# Editing a minibinder against a Pedobacter isomerase

The target, an isomerase from Pedobacter cryoconitis, possibly one domain of it: MQTIEESITQYGKAWSTKGLENIKMALKNCWTPVSTYVDTQNDMITGIDDLAAHINELHEQTPGNKLQQLSKVDHHHNSGRFSWEFTGPDGKKIPGMDFLEFNDQNQITSIVGFFGPFTDL

The starting design, a 64-residue minibinder: LEALFAQFDSPAELMAWFDANVPEDEADYDRIFILLFFGFLRYRKEEREYARRHGLKPYRRRRR

Structure prediction before any mutation:
Amino acid sequence: MQTIEESITQYGKAWSTKGLENIKMALKNCWTPVSTYVDTQNDMITGIDDLAAHINELHEQTPGNKLQQLSKVDHHHNSGRFSWEFTGPDGKKIPGMDFLEFNDQNQITSIVGFFGPFTDL
Amino acid sequence: LEALFAQFDSPAELMAWFDANVPEDEADYDRIFILLFFGFLRYRKEEREYARRHGLKPYRRRRR
């Protein structure tokens, strides 16, 4: 059984992988048919096929983009978080973080993504 | 925003407009960038999905 750290590595691989079928393959062991993805810019996406299509669309629209995990997965009680950085094709960098939930098989069941730096008090 | 987004054929064109119109010392610079850049990507995706659902060819240019 893979660890949640390995599942997040596979998840990150999906965002770095070109081609719809290749993206689906990268999600195969870390995502489920009922897992959900939502972020500040996108409405909720359910399942492997729809998330893979979303990722593929991002790659087609922004060739040369880069999404890089910047922190380890911090987790407890089947919930976790990690930080990331998106680099657009023009080099503009945007920080972000994901909140996640995962099942006892360490498959990710939900991602809630937040784009941009934290707002100061 | 749809009226703004309709002016551009690509994310690169939007970025050129952003660079020319939003100064780097703008208080909400990063948030405005995120809103416009990813909003534009969503706008283009929705435009393509609409065309596909109705059997239309994707429109490539809207400048005039």
């Amino acid at each position: 059984m893979q660890t949640i750290e390995e599942s997040i590595t596979q998840y990150g691989k999906a965002w770095s992988t070109k081609g719809l079928e290749n993206i689906k393959m990268a999600l195969k062991n870390c995502w489920t048919p009922v897992s959900t993805y939502v972020d500040t810019q996108n409405d909720m996406i359910t399942g492997i096929d729809d998330l893979a299509a979303h990722i593929n669309e991002l790659h087609e629209q922004t060739p040369g983009n880069k999404l890089q995990q910047l922190s380890k997965v911090d987790h407890h009680h089947n919930s976790g978080r990690f930080s990331w950085e998106f680099t657009g094709p023009d080099g503009k960098k945007i920080p972000g973080m994901d909140f996640l939930e995962f099942n006892d098989q360490n498959q990710i069941t939900s991602i809630v993504g937040f784009f941009g730096p934290f707002t100061d008090l | 925003l749809e009226a703004l987004f309709a002016q551009f054929d690509s994310p690169a064109e939007l970025m050129a407009w952003f660079d020319a119109n939003v100064p780097e010392d703008e208080a909400d610079y990063d948030r405005i960038f995120i809103l416009l850049f990813f909003g534009f990507l969503r706008y283009r995706k929705e435009e393509r999905e609409y065309a596909r659902r109705h059997g239309l060819k994707p429109y490539r240019r809207r400048r005039r």

The binder's third helix lies across a hydrophobic patch formed by the target's strand residues F86, I94 and F115. Polar target residues surround it: E57 and Q61 on a helix, K92 on a strand, and Q41, T62 and D90 in loops.

All structures and binding effects here come from computation, not from experiment. Each step edits the working design, the best binder so far. Edited residues belong to the binder, and their contact partners to the target.

## Step 1: F37M and L41W

On helix 3, F37 rests against the target's T62 and F86, and L41 against Q61 and T62. Predicted affinity for this pair: compromised. No reliable placement emerges, so the edits are dropped. Losing a flat ring or adding a bulky one could each spoil the fit.

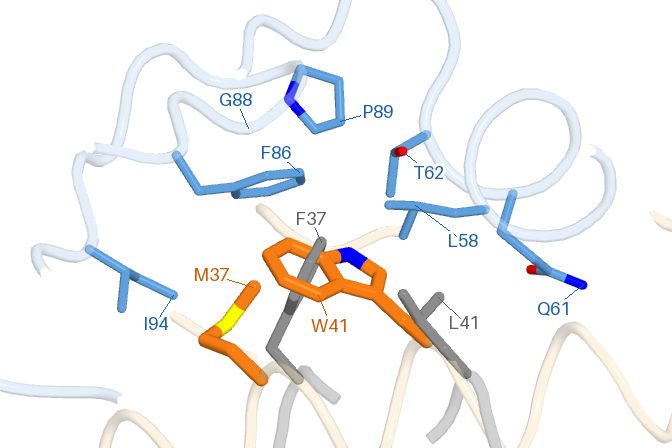
L41W and F37M near target Q61, T62 and F86, with old side chains gray, new ones orange and target residues blue. Only one of the repeated predictions is pictured each time, with dashes for its possible hydrogen bonds; some don't hold up in repeat predictions, and the text doesn't count them.

## Step 2: D30I, L41F and K45L

D30 forms a salt bridge with the target's K92, L41 meets Q61 and T62, and K45 lies against E57. After these edits, the binder is predicted to hold on more loosely than the working design. Its position becomes uncertain. Removing charges beside oppositely charged partners may hurt, as may another ring at 41.

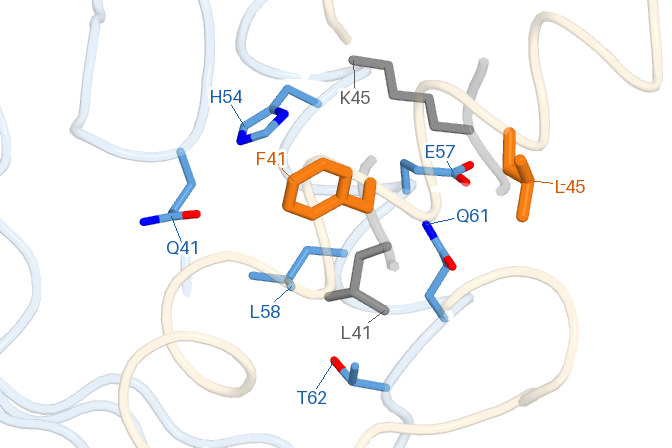
L41F and K45L, overlaid on the earlier pose, near target E57, Q61 and T62.

## Step 3: L41I

Besides touching the target's Q61 and T62, L41 makes a backbone hydrogen bond to Q61. Given isoleucine, predicted binding rises, and the edit is kept. The same contacts persist, so they do not explain the gain. Earlier branching may simply fit better.

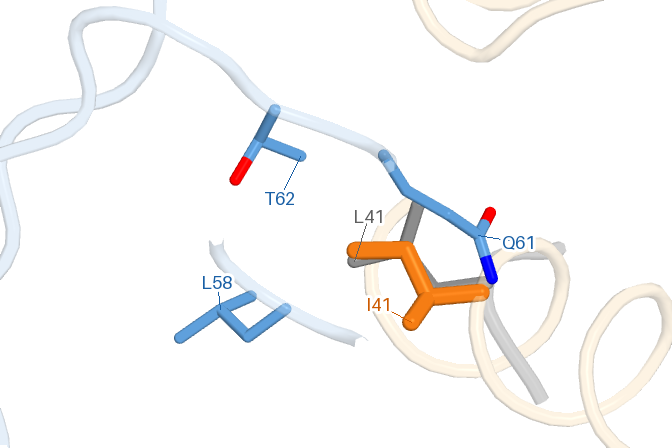
L41I beside target L58, Q61 and T62.

## Step 4: F18S and Y29L

F18, on helix 2, leans on the target's K92, which Y29 only grazes. Predicted affinity: severely compromised. The variant has no dependable pose. One or both rings may support the binder's own fold.

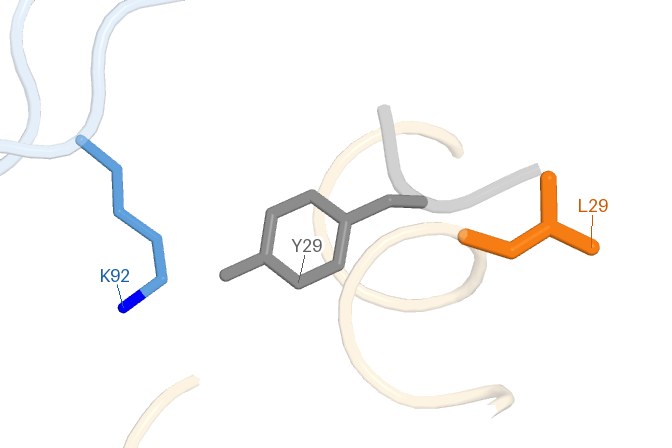
Y29L, overlaid on the earlier pose, near target K92.

## Step 5: R42F and R44L

R42 hydrogen-bonds to the backbone of the target's Q41 and pairs with D43, while R44 skims E57 and Q61. The modelled hold becomes far looser than the working design's, and the pose is unresolved. Phenylalanine can make neither of R42's polar bonds, a plausible cause.

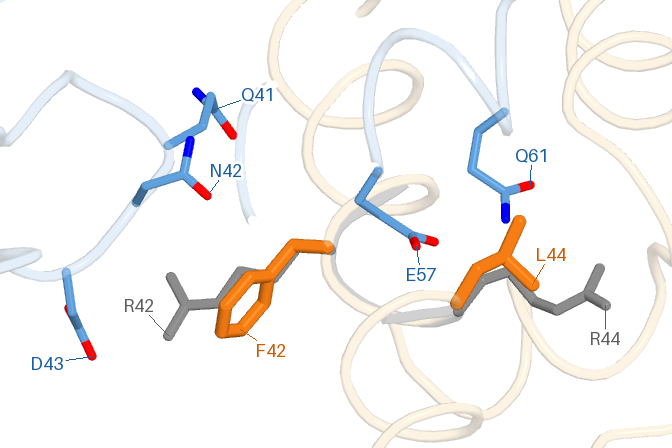
R42F and R44L near target Q41, D43, E57 and Q61.

## Step 6: M15H and R44V

M15, on helix 2, now touches the target's K92, and R44 still only brushes E57 and Q61. Predicted binding rises, and both edits carry forward. H15 keeps the K92 contact and hydrogen-bonds to D90, while V44 settles against Q61. Either could supply the gain.

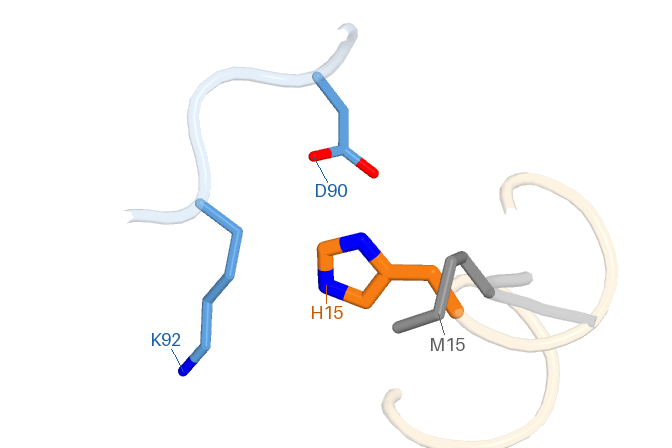
M15H beside target D90 and K92.

## Step 7: P11I

P11, on helix 2, sits against the target's Q61 and T62. Predicted affinity for P11I: compromised. Isoleucine only grazes Q61, and the binder's H15 loses touch with K92. Proline's compact ring may seat this helix better.

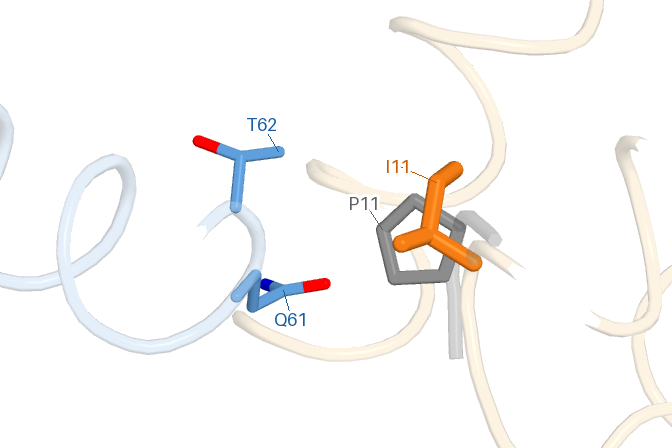
P11I near target Q61 and T62.

## Step 8: I34S, L35D and R53A

I34 contacts the target's I94 and F115, L35 skims Q41, and R53 has no lasting partner. After these edits, the binder is predicted to hold on more tightly, and all three are kept. S34 hydrogen-bonds to the backbone of the target's G116, D35 makes a backbone hydrogen bond with Q41, and A53 remains uninvolved.

The binder's D28, D30 and R31 also gain contacts along the target's G116–T119 loop. A smaller residue at 34 may let that loop approach, though no edit is tested alone.

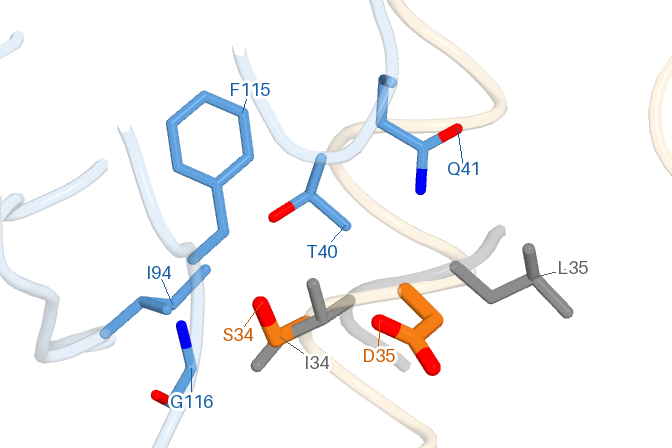
I34S and L35D near target Q41, I94, F115 and G116.

## Step 9: F33Y and F40Y

F33 lies against the target's K92 and I94, and F40 brushes Q61. Predicted binding stays about level, so the working design stands. Both tyrosines repeat the old contacts, suggesting that their hydroxyls add little.

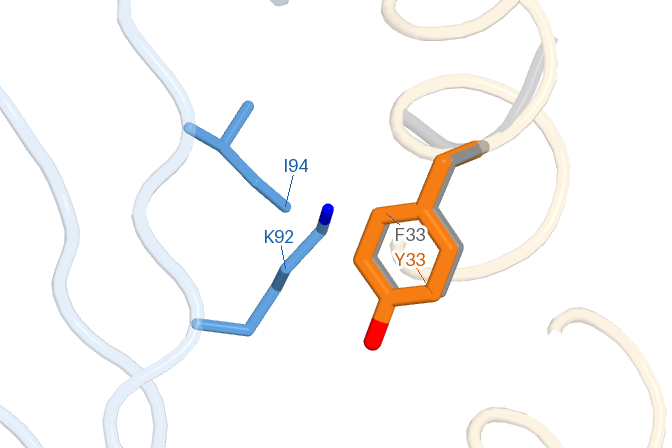
F33Y beside target K92 and I94.

## Step 10: H15L

H15 hydrogen-bonds to the target's D90 and touches K92. Predicted affinity for H15L: compromised. Leucine reaches D90 but cannot bond to its carboxylate, and contacts with the target's P117 and T119 thin out. This single edit supports a polar role for histidine.

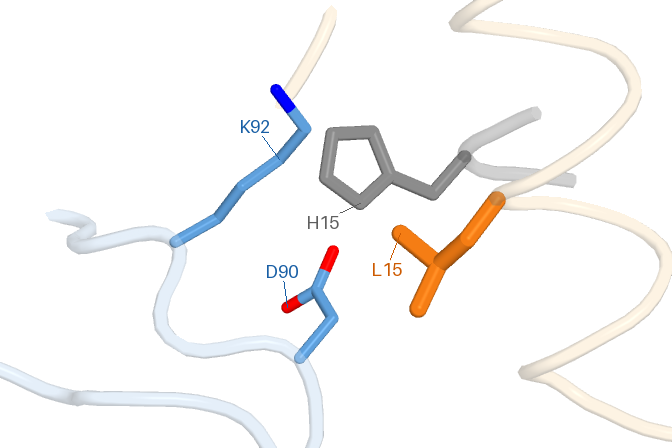
H15L beside target D90 and K92.

## Step 11: F38W, V44D and R48A

F38 covers the target's F86, I94 and F115, V44 meets Q61, and R48 forms salt bridges with E57 and E60. The edited binder is expected to hold on more loosely. W38 trades I94 for Q41 and L58, D44 hardly reaches Q61, and A48 loses the bridges. Adding negative charge and removing positive charge near glutamates probably contributes.

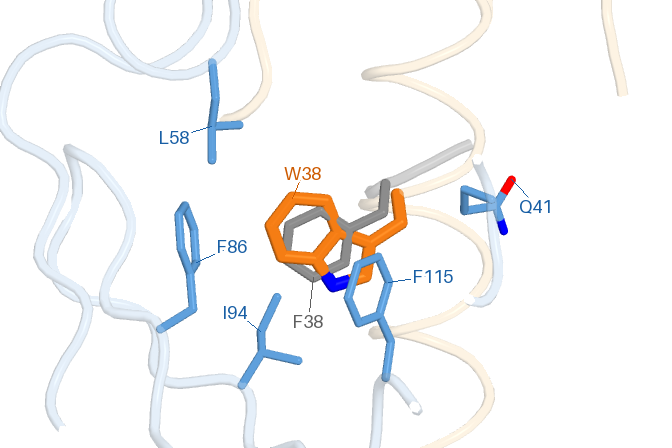
F38W among target Q41, L58, F86, I94 and F115.

## Step 12: F37W and K45V

F37 nestles against the target's T62, F86 and I94, while K45 hydrogen-bonds to H54 and touches E57. Predicted binding drops sharply, with no trustworthy pose. Tryptophan may overfill the space, and valine lacks lysine's reach and charge.

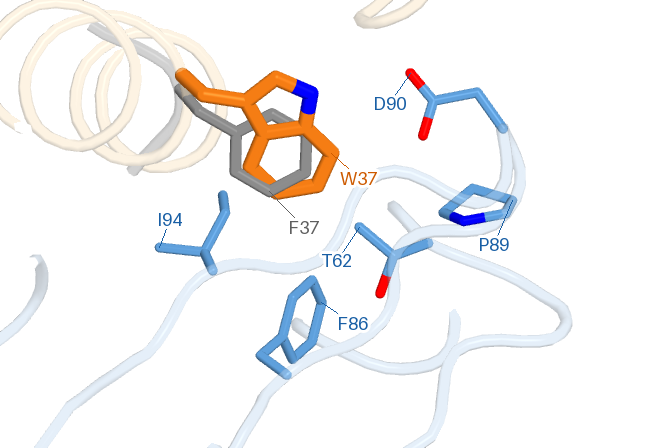
F37W near target T62, F86 and I94.

## Step 13: R31Y

R31 runs along the target's G116, P117 and T119. Predicted affinity for R31Y: essentially unaltered. Tyrosine covers the same residues, so surface contact seems to matter more than charge here. The working design keeps arginine.

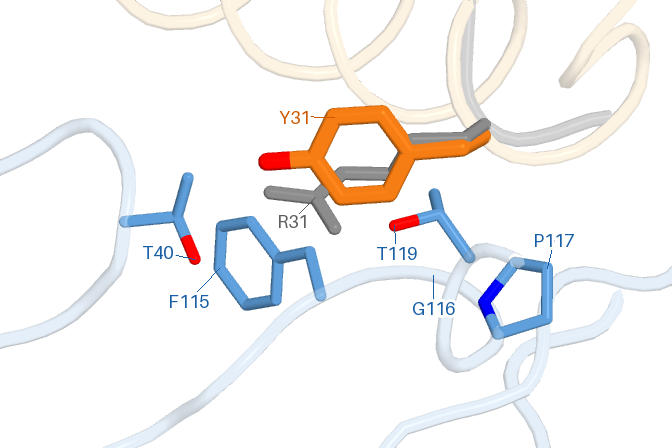
R31Y along target G116, P117 and T119.

## Step 14: F33Q and R42H

F33 rests on the target's K92 and I94, and R42 bonds to Q41 and D43. After these edits, the modelled hold is looser than the working design's. Q33 only skims K92, while H42 hydrogen-bonds to the target's N42 and gives up the salt bridge. Lost hydrophobic cover and lost charge pairing are both plausible costs.

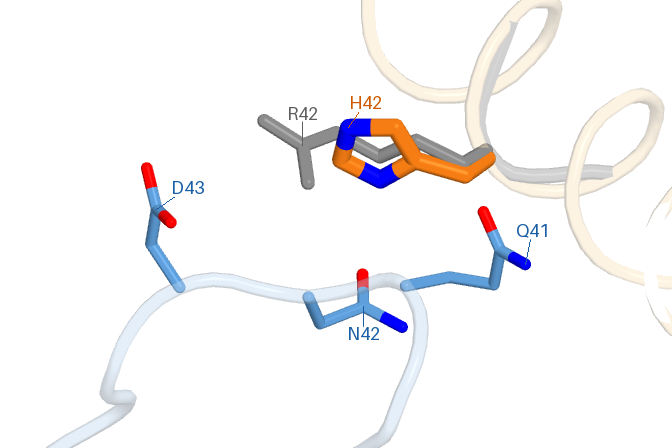
R42H beside target Q41, N42 and D43.

## Step 15: F33M, G39K and R42K

F33 and R42 start with those same contacts, and G39 lies just within reach of the target's Q41. Predicted binding drops steeply. M33 finds no stable partner, K39 presses against Q41, and K42 keeps the Q41 hydrogen bond but misses D43. Contacts with the target's G116–T119 loop also fall away, suggesting a shifted binder.

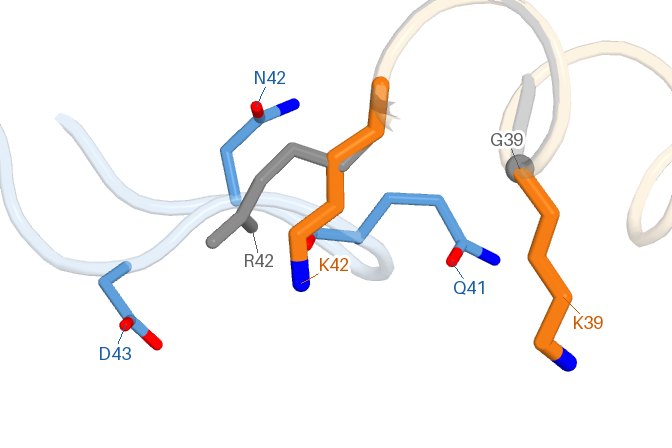
R42K and G39K near target Q41, N42 and D43.

## Step 16: D28E, R42K and K45R

D28, in a binder loop, touches the target's T119, R42 bonds to Q41 and D43, and K45 bonds to H54. Predicted affinity for this set: compromised. E28 retains T119, K42 again misses D43, and R45 bonds to the target's N42 instead of H54. Every charge is conserved, so side-chain geometry probably matters.

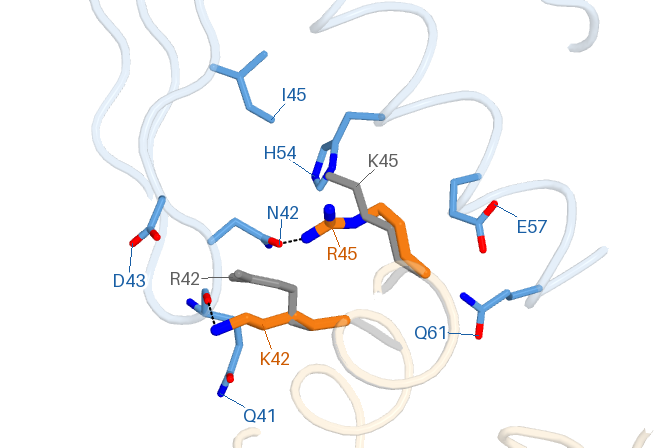
K45R and R42K near target N42, D43, H54 and E57.

## Step 17: V44Y

V44 sits against the target's Q61. With tyrosine, the binder is predicted to hold on more loosely than the working design. Y44 also meets Q61, and the contacts offer no explanation for the loss.

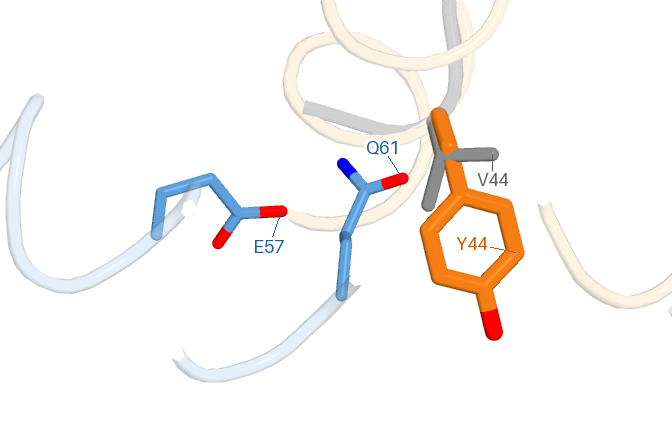
V44Y near target E57 and Q61.

## Step 18: P11S and F33M

P11 contacts the target's T62, and F33 contacts K92 and I94. Predicted binding drops. S11 only brushes Q61 and T62, while M33 this time keeps both partners. Losing proline may be responsible, as in step 7, but methionine could share the cost.

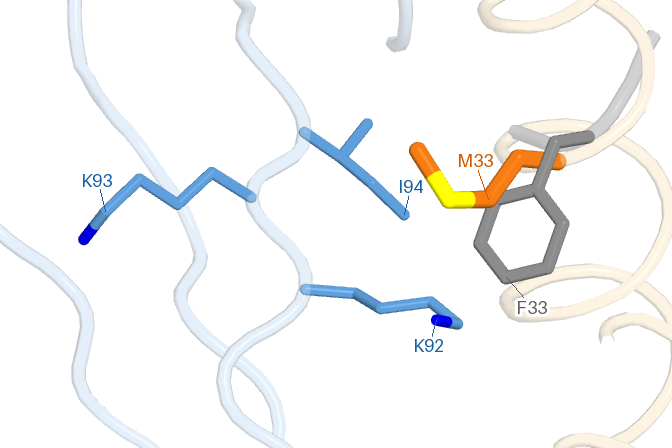
F33M beside target K92 and I94.

## What this target wants

The best design comes from step 8 and carries M15H, I34S, L35D, L41I, R44V and R53A. It is predicted to bind far better than the start, with a confidently modelled interface.

Its sequence: LEALFAQFDSPAELHAWFDANVPEDEADYDRIFSDLFFGFIRYVKEEREYARAHGLKPYRRRRR

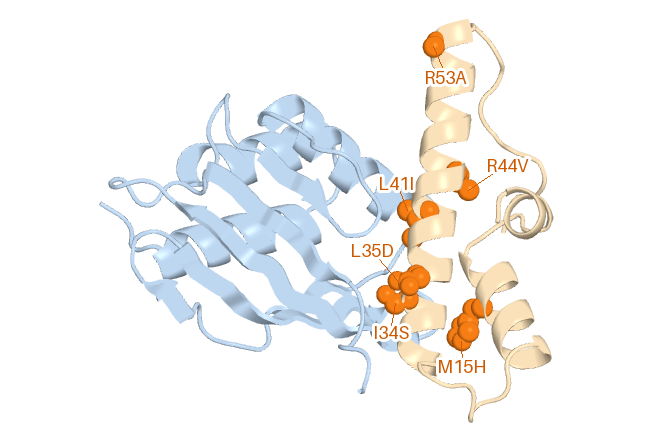
The final complex, with the target pale blue, the binder pale orange and side chains that differ from the start as orange spheres.

The predictions favor a hydrophobic center: phenylalanine at binder positions 37 and 38 over the target's F86 and I94, an aromatic ring at 33, and isoleucine at 41 against L58 and Q61. Beside it, they favor compact P11 and V44.

At the rim, they favor matched polar groups: binder H15 for target D90, R42 for Q41 and D43, K45 for H54, and R48 for E57 and E60. S34 and D35, introduced together, add hydrogen bonds to the target's loops, while position 31 accepts arginine or tyrosine.

They disfavor larger rings at 37, 38 and 41, replacing R42 or K45 even conservatively, and removing the rings at 18 and 29. Those warnings come from combined edits, so they are less certain than the single-edit evidence against isoleucine at 11, leucine at 15 and tyrosine at 44.